Student: The target is a glyoxalase/fosfomycin resistance/dioxygenase domain-containing protein from Bacillales, and the binder is an antibody Fv. Residues are numbered sequentially along each chain.
Target: MKNVSPFIYVKDVDKSLCYYKDVFNAQTEILMGKDGRTYHAQLIIGDETFVHFSDTFHKHPVSKNPHLIIECDSLEELERVYKRLIDDGGHAKVKLNKTFFNAYHAEVKDRLNGIIWVFNYFLDEHI
Starting heavy and light chains: VH: QVQLVQSGAEVKKPGSSVKVSCKASGGTIYNYVVSWVRQAPGQGLEWMGGIVPLFGKTNYAQKFQGRVTITADESTSTAYMELSSLRSEDTAVYYCARPDILSGLDDIIWGQGTMVTVSS VL: DIQMTQSPSTLSASVGDRVTITCRASRDIRRDLAWYQQKPGKAPKLLIYLAKSLQSGVPSRFSGSGSGTEFTLTISSLQPDDFATYYCQQDDGGLSSTFGGGTKVEIK

Predicted complex (target, then binder):
């Protein structure tokens, strides 16, 4: 086995790609599309983080409350994405805070798909 | 709705000890940081120490190191602060506090405070 | 332990004034700073967390700025409800903390 990636059923793959590409400053790759509609694609955050979005094909329920962890490169990056999700009508399940284990942390349920994004920026990189 | 209920006021002699309790009702303290803060009459806020009951992890302000012990009892959802070798300068209101981030509220829950009077 | 130096200790102001309170940390604390308001006989009320994030339900006339060692609380137009004592707090995940000495904001 080489990898494991999240696979999320959503109402509208094209809307999801457009939104998360902008929110995360991400790249997208269409994996299955027809007649200008996307049925399966991946969101690429940085070089190595992949999230798959799939149409329901009228056969699958949308994914409910998936949790995805993003390790951020800075507090500024974390805060920008956190605020964007909140300003777009998302709900902070855990507001941005400094934890006792030396990380900045937040948990936000987005408005578009109800994905719970868990953000961490770890400060302790030593022994 | 979580509340922190503290033990009642105490009058103590110099050289004795006091143990203040802080009980969570309508919730738990187990997976939270519980902090202890005091305020002498007419003075500012002073952080004494804290505990993460889940991990048994404690930390104390240097000023109180060696005199303060903070513990927790998971079964009763109660934290304790014990201050030994009491002096008149230890006369203060003692507060416990816990964050409320897991309930979707973005505030800190404070206990009602416990007045400890040290008189010779 | 980190030392927090808060100034001024007392400030006289009128309704409508712009009020500025400063805190200096003895070491770089990044953005691990909160601001509290306290009125007599009451527990402190959180205003600002992570130096500049406004607590829910706090009026937008309150703002925080700074990082590292220098921090500022600003009240853009003082209201009657804002006469109180204000504290900064260095807060490292709740398990290490230091309060500033406080600033009493009084009616002129």
């Amino acid at each position: 086995m080489k990898n494991v990636s999240p696979f999320i059923y959503v109402k509208d793959v094209d809307k999801s790609l457009c939104y998360y590409k902008d929110v995360f400053n991400a790249q997208t790759e269409i994996l299955m599309g027809k007649d200008g509609r996307t049925y399966h694609a991946q969101l690429i955050i940085g070089d190595e983080t992949f999230v798959h979005f799939s149409d329901t094909f009228h056969k699958h329920p949308v994914s409910k409350n998936p949790h995805l962890i993003i390790e951020c490169d800075s507090l500024e990056e974390l805060e920008r994405v956190y605020k964007r999700l909140i300003d777009d009508g998302g709900h902070a399940k855990v507001k941005l805070n400094k934890t006792f284990f030396n990380a900045y942390h937040a948990e936000v349920k987005d408005r578009l798909n109800g994905i719970i994004w868990v953000f961490n920026y770890f400060l302790d990189e030593h022994i | 709705q979580v509340q922190l209920v503290q033990s009642g006021a105490e009058v103590k002699k110099p050289g004795s000890s006091v143990k203040v309790s802080c009980k969570a009702s309508g919730g738990t303290i187990y997976n939270y940081v519980v902090s202890w803060v005091r305020q002498a009459p007419g003075q500012g806020l002073e952080w004494m120490g804290g505990i993460v009951p889940l991990f048994g992890k404690t930390n104390y302000a240097q000023k109180f190191q060696g005199r303060v012990t903070i513990t927790a009892d998971e079964s009763t959802s109660t934290a304790y602060m014990e201050l030994s070798s009491l002096r008149s300068e230890d006369t203060a209101v003692y507060y416990c506090a816990r964050p409320d981030i897991l309930s979707g509220l973005d505030d800190i829950i404070w206990g009602q405070g416990t007045m400890v009077t040290v008189s010779s | 332990d980190i030392q927090m130096t808060q100034s001024p200790s007392t400030l006289s102001a009128s309704v409508g004034d712009r009020v500025t309170i400063t805190c200096r940390a003895s070491r770089d604390i990044r953005r691990d700073l909160a601001w509290y308001q306290q009125k007599p006989g009451k527990a402190p009320k959180l205003l600002i967390y992570l130096a500049k994030s406004l607590q829910s339900g706090v009026p937008s006339r309150f703002s925080g700025s700074g990082s590292g060692t220098e921090f500022t609380l600003t009240i853009s137009s003082l209201q009657p409800d804002d006469f109180a004592t204000y504290y900064c707090q260095q807060d490292d995940g709740g398990l290490s903390s230091t309060f500033g000495g406080g600033t009493k904001v009084e009616i002129k």

Tutor: Every structure and binding effect we discuss is a computer prediction, not a measurement.

Student: The first mutant is heavy p.Lys57Ile/light p.Leu50Ser. In the starting design, Lys57 in CDR-H2 only grazes target Phe100, while Leu50 in CDR-L2 packs against target Leu96 and Tyr104. Does the mutant show enhanced affinity over the incumbent?

Tutor: No, predicted affinity is greatly diminished, so the starting design remains the incumbent. The model finds no reliable placement for the mutant, leaving no new contacts to read. Serine is smaller and more polar than leucine, so lost apolar packing may contribute, but the two edits aren't separated.

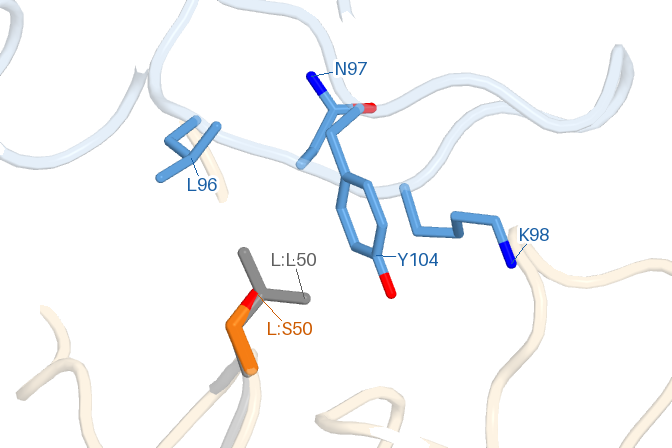
Light p.Leu50Ser near target Leu96, Asn97, Lys98 and Tyr104, with the old side chain gray, the new one orange and the target blue. In every panel, a dashed line is a polar contact in that particular model; the text counts only contacts that most of the models share.

Student: Next is heavy p.Ser103Ala/light p.Arg30Val. Ser103 in CDR-H3 has no steady target contact, and Arg30 in CDR-L1 packs on target Leu123. Do these edits disrupt the binder's association with the target?

Tutor: No, association is predicted to be promoted, and this mutant becomes the incumbent. The pose shifts: Val30 now packs on target Tyr104, and Ala103 lies lightly against Val94 and Asn97. Nearby, heavy Ile101 gains packing on Phe100, and heavy Leu102 gains packing on Phe101 plus a backbone hydrogen bond to Asn97. Heavy Val33 loses Phe100. Two less polar side chains may suit this surface, though neither edit can claim the gain alone.

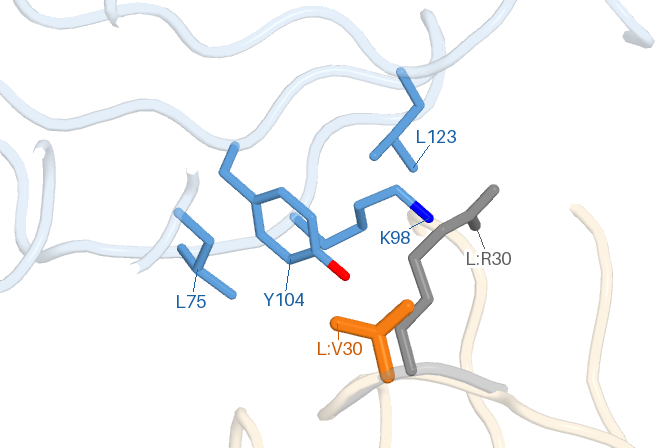
Light p.Arg30Val near target Leu75, Lys98, Tyr104 and Leu123.

Student: Now heavy p.Leu102Tyr, in CDR-H3, where the leucine has the contacts you just described. Is it deleterious to binding of the target?

Tutor: Yes, it is predicted to be deleterious, by a clear but not drastic margin, and the incumbent stays. In a shifted pose, Tyr102 packs on target Val94 and loses its links to Asn97 and Phe101. Heavy Gly104's backbone hydrogen bond to Asn97 and heavy Asp106's salt bridge with Lys95 also go. Val33 regains Phe100, while Ile101 trades Phe100 for Val94. The bulkier tyrosine probably fits poorly in this version of the loop.

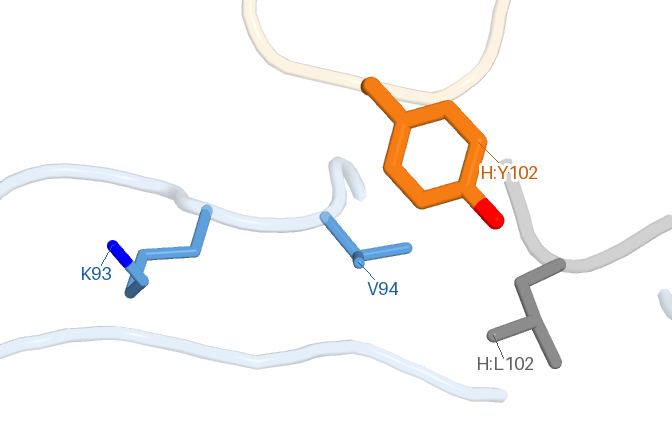
Heavy p.Leu102Tyr near target Lys93 and Val94.

Student: On the light chain, p.Asp32Met replaces a CDR-L1 aspartate that packs on target Lys98, forms a salt bridge with it and hydrogen-bonds to Tyr104. Does the edit improve or worsen binding?

Tutor: It worsens it considerably, according to the prediction, so the incumbent stands. The modelled complex loses its defined arrangement. Methionine carries no charge to pair with Lys98, which is a likely reason, and here no second edit clouds the comparison.

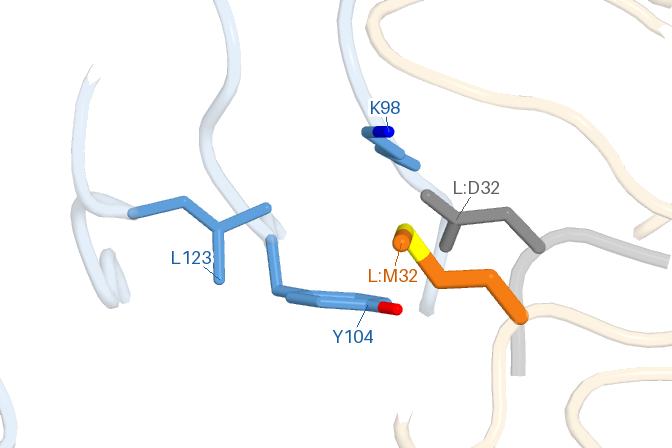
Light p.Asp32Met near target Lys98, Tyr104 and Leu123.

Student: What about light p.Arg31Pro/p.Tyr49Phe? Arg31 in CDR-L1 packs on target Leu75 and pairs with Glu79. Tyr49, in the framework, lies at the fringe of Lys95 and Leu96. Would this mutant outcompete the incumbent?

Tutor: No, plausibly it would lose, and the predicted gap is large. The incumbent is kept. No dependable interface emerges. Proline cannot replace arginine's positive charge opposite Glu79, which may matter, but the contribution of Tyr49Phe is unresolved.

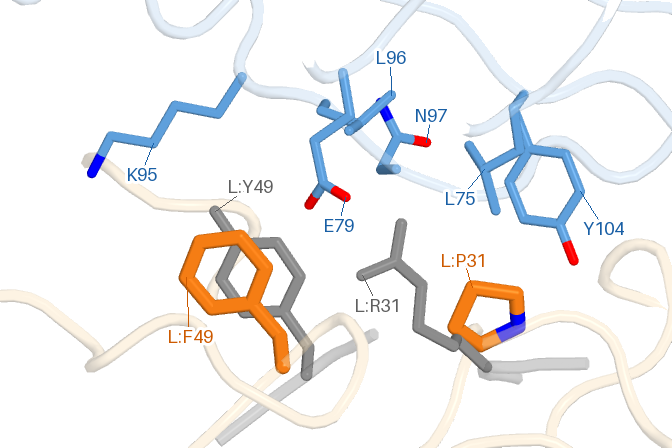
Light p.Arg31Pro/p.Tyr49Phe near target Leu75, Glu79, Lys95, Leu96, Asn97 and Tyr104.

Student: Then heavy p.Asp106Gly/light p.Gly93Ala. Asp106 in CDR-H3 forms a salt bridge with target Lys95, and Gly93 in CDR-L3 sits lightly beside Lys98, Thr99 and Phe100. Is affinity enhanced?

Tutor: No, it is predicted to be strongly diminished, and the incumbent holds. The model cannot settle on how this mutant docks. Glycine at 106 removes the negative charge facing Lys95, a plausible cost, but the alanine at 93 could also be responsible.

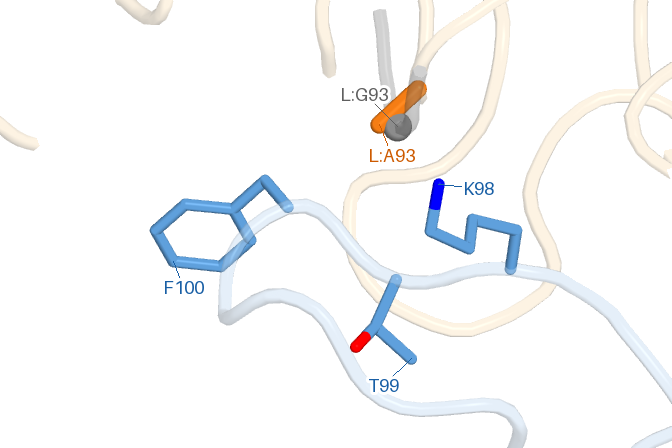
Light p.Gly93Ala near target Lys98, Thr99 and Phe100.

Student: Light p.Leu50Tyr/p.Gly93Lys puts larger side chains at two positions we've met. Leu50 still packs on target Leu96 and Tyr104, and Gly93 still has only its light contacts. Is association disrupted?

Tutor: Yes, association is predicted to be severely disrupted, and the incumbent is unchanged. Again there is no trustworthy pose. Lys93 would bring positive charge near target Lys98, a likely problem, but the bulkier Tyr50 is an equally open suspect.

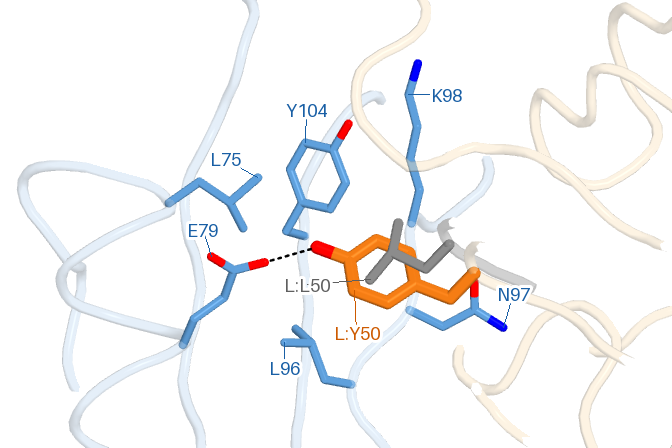
Light p.Leu50Tyr near target Leu75, Glu79, Leu96, Asn97, Lys98 and Tyr104.

Student: Heavy p.Phe55Trp/light p.Arg31Phe brings in two aromatics. Phe55 in CDR-H2 packs on target Phe100, and Arg31 has its contacts with Leu75 and Glu79. Is the pair deleterious?

Tutor: Yes, markedly deleterious by prediction, so the incumbent remains. The binding arrangement is left undefined. Phenylalanine at light 31 cannot form a salt bridge with Glu79, which may explain part of the loss. The effect of Trp55 can't be judged separately.

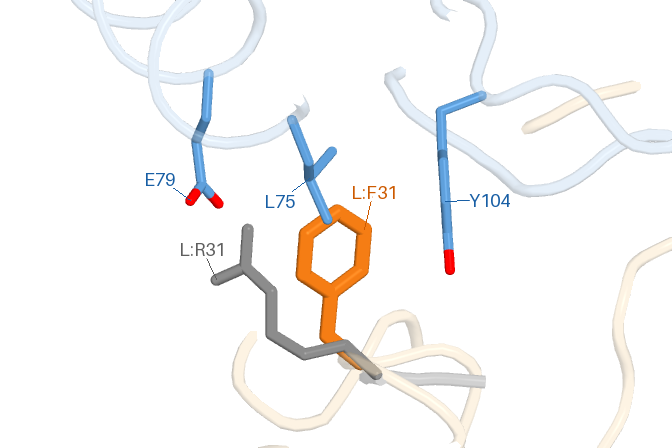
Light p.Arg31Phe near target Leu75, Glu79 and Tyr104.

Student: Light p.Leu50Gly changes only the CDR-L2 leucine that packs on target Leu96 and Tyr104. Does it improve or worsen binding?

Tutor: It is predicted to worsen it greatly, and the incumbent stays in place. With this single edit, the model loses a credible docking pose. Glycine has no side chain to cover Leu96 and Tyr104, so missing apolar packing is the likely reason.

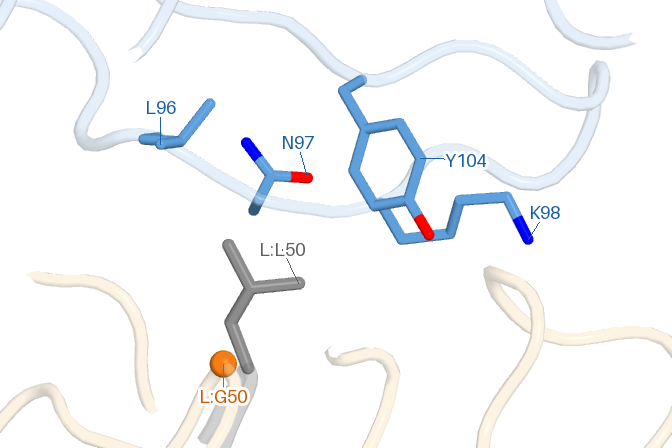
Light p.Leu50Gly near target Leu96, Asn97, Lys98 and Tyr104.

Student: Light p.Ile29Tyr/p.Asp32Thr alters CDR-L1 twice. Ile29 only brushes target Tyr104, while Asp32 has its salt bridge with Lys98 and hydrogen bond to Tyr104. Would it outcompete the incumbent?

Tutor: No, plausibly it would lose by a wide predicted margin. The incumbent is retained, and the mutant's contacts cannot be assigned. Threonine is polar but uncharged, so it can't restore the salt bridge. That fits the result for methionine at 32, although Tyr29 may add to the damage.

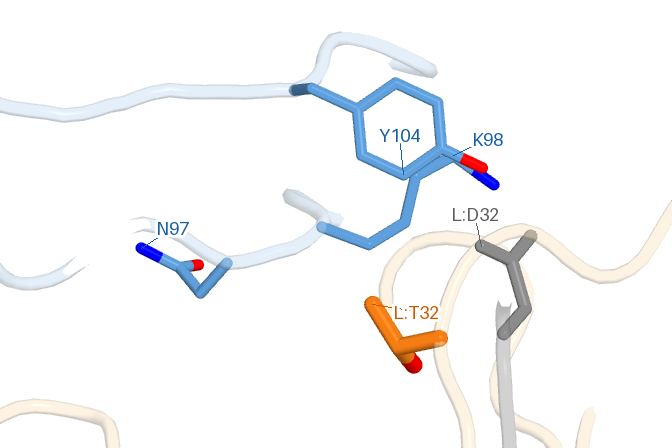
Light p.Asp32Thr near target Asn97, Lys98 and Tyr104.

Student: Heavy p.Pro99Val is in CDR-H3, but Pro99 makes no steady contact with the target. Does this mutant show enhanced affinity?

Tutor: Yes, predicted affinity is enhanced, and this mutant becomes the incumbent. Val99 makes no steady target contact either. The one gain is elsewhere: heavy Val33 packs on Phe100 again. Any benefit is therefore probably indirect, and the contacts don't show how it arises.

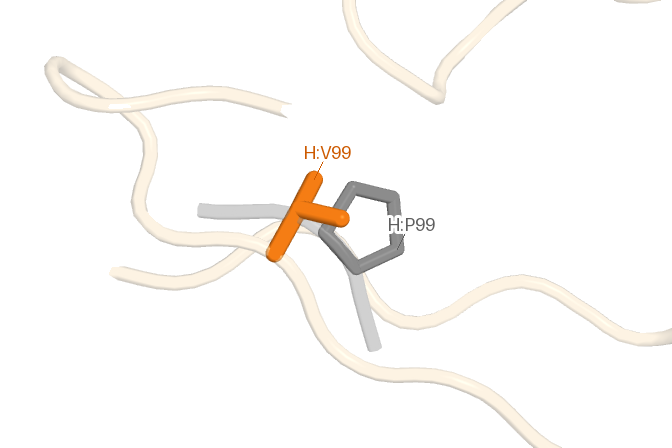
Heavy p.Pro99Val, with no target residue close enough to be drawn.

Student: Light p.Asp92Met/p.Leu95Phe changes CDR-L3. Asp92 forms a salt bridge with target Lys98, and Leu95 packs on Phe100. Do the edits disrupt association?

Tutor: No, association is predicted to be promoted, and the pair becomes part of the incumbent. Met92 gives up the salt bridge but packs on Lys98, Phe100 and Asn102. Phe95 keeps the Phe100 contact, and light Gly93 gains a backbone-to-backbone hydrogen bond with Lys98. Broader apolar contact around Phe100 may outweigh the lost charge pair, but the edits are not separated.

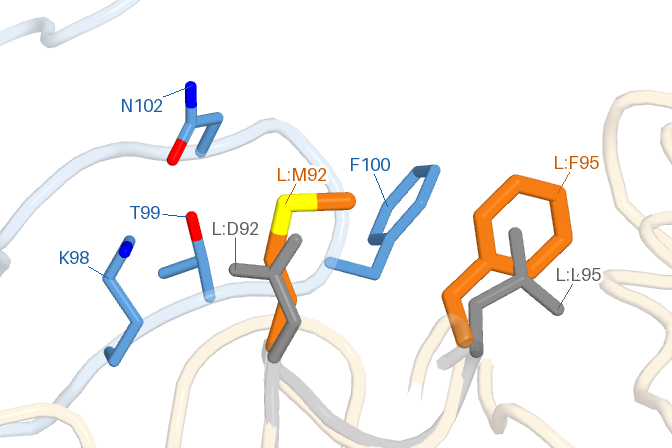
Light p.Asp92Met/p.Leu95Phe near target Lys98, Thr99, Phe100 and Asn102.

Student: Light p.Val30Arg/p.Met92Asp restores two starting residues. Val30 packs on target Tyr104, and Met92 on Lys98, Phe100 and Asn102. Is it deleterious?

Tutor: No, it is predicted to be roughly neutral, so the incumbent is kept. Asp92 recovers the salt bridge with Lys98, while Gly93 loses its backbone hydrogen bond there. Arg30 packs on Tyr104 and Leu123 and hydrogen-bonds to Tyr104, but puts like charge close to Lys98. These gains and losses may roughly cancel.

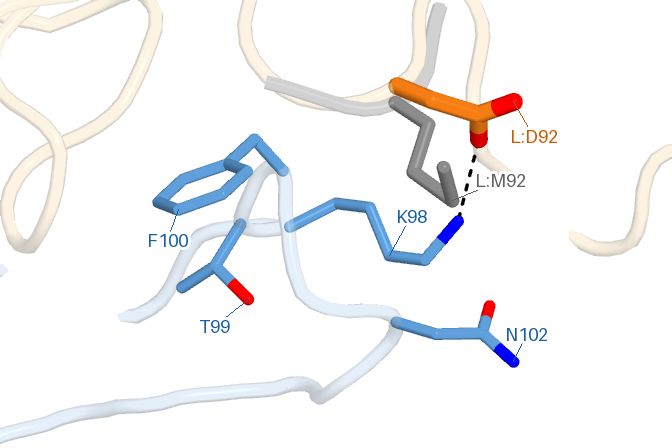
Light p.Met92Asp near target Lys98, Thr99, Phe100 and Asn102.

Student: Heavy p.Leu102Tyr returns on the newer incumbent, where Leu102 again packs on target Phe101 and its backbone hydrogen-bonds to Asn97. Does it improve or worsen binding now?

Tutor: Neither; the prediction looks neutral, and the incumbent stays. This time Tyr102 keeps both contacts and adds packing on His105. That retention probably explains why the edit costs less here than in the earlier background.

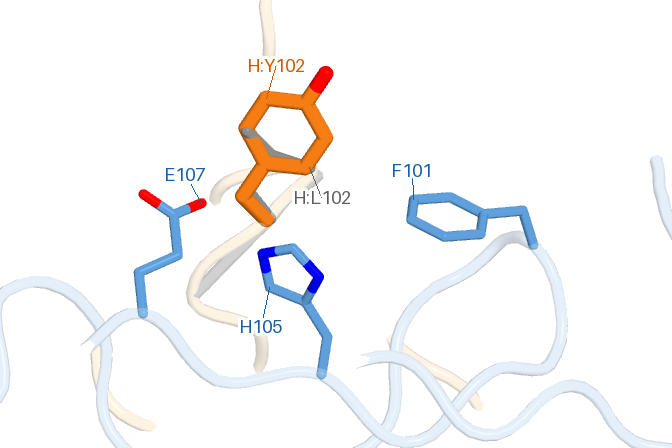
Heavy p.Leu102Tyr near target Phe101, His105 and Glu107.

Student: Last, light p.Ile29Thr/p.Met92Asp. Ile29 just brushes target Tyr104, and Met92 has its packing on Lys98, Phe100 and Asn102. Would this mutant outcompete the incumbent?

Tutor: No, plausibly it would lose heavily, by prediction, and the incumbent is final. No stable picture of the complex remains. Asp92 was tolerated alongside Arg30, so the more polar Thr29 is a reasonable suspect, though it was never tested alone.

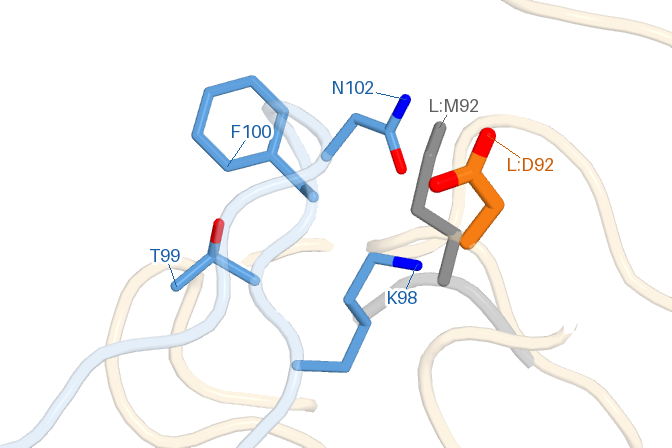
Light p.Met92Asp near target Lys98, Thr99, Phe100 and Asn102.

Student: Which design is the overall best?

Tutor: It is the mutant that added light p.Asp92Met/p.Leu95Phe, on top of heavy p.Ser103Ala/p.Pro99Val and light p.Arg30Val. It is predicted to bind far better than the start, with moderate confidence in its interface.
Final heavy and light chains: VH: QVQLVQSGAEVKKPGSSVKVSCKASGGTIYNYVVSWVRQAPGQGLEWMGGIVPLFGKTNYAQKFQGRVTITADESTSTAYMELSSLRSEDTAVYYCARVDILAGLDDIIWGQGTMVTVSS VL: DIQMTQSPSTLSASVGDRVTITCRASRDIVRDLAWYQQKPGKAPKLLIYLAKSLQSGVPSRFSGSGSGTEFTLTISSLQPDDFATYYCQQDMGGFSSTFGGGTKVEIK

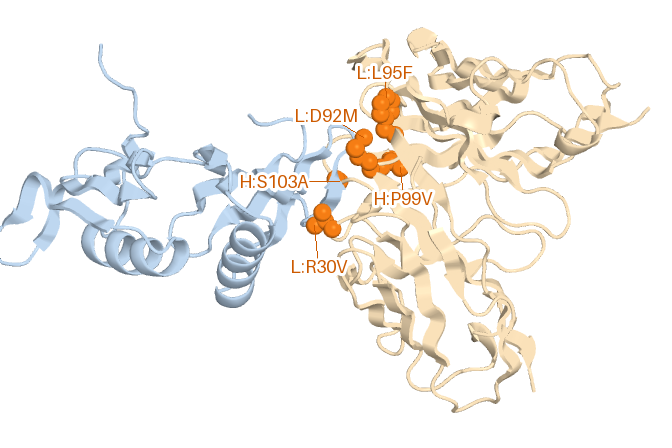
The whole final complex, with the target pale blue, the binder pale orange and side chains that differ from the start as orange spheres.

Student: What does this target want from a binder?

Tutor: The predictions favor an apolar cluster around target Phe100, formed by heavy Val33, Val52, Phe55 and Ile101 with light Met92 and Phe95. Beside it, light Leu50 should stay a mid-sized apolar residue over Leu96 and Tyr104: glycine alone fails there, and serine and tyrosine fail in pairs.

Charge matters at the edges. Light Asp32 should keep its negative charge for Lys98, and light Arg31 its positive charge for Glu79, though Arg31 was only changed alongside other edits. Light 92 is more forgiving, since methionine and aspartate can both work, depending on their partners. Light 30 accepts valine or arginine in the combinations tried.

In CDR-H3, the backbone at heavy 102 to 104 hydrogen-bonds to Asn97. Leucine is the safer choice at 102, because tyrosine's effect depends on the background. It is also prudent to leave light Ile29 and Gly93 alone, and to avoid adding positive charge beside Lys98, although the evidence on these comes only from paired edits.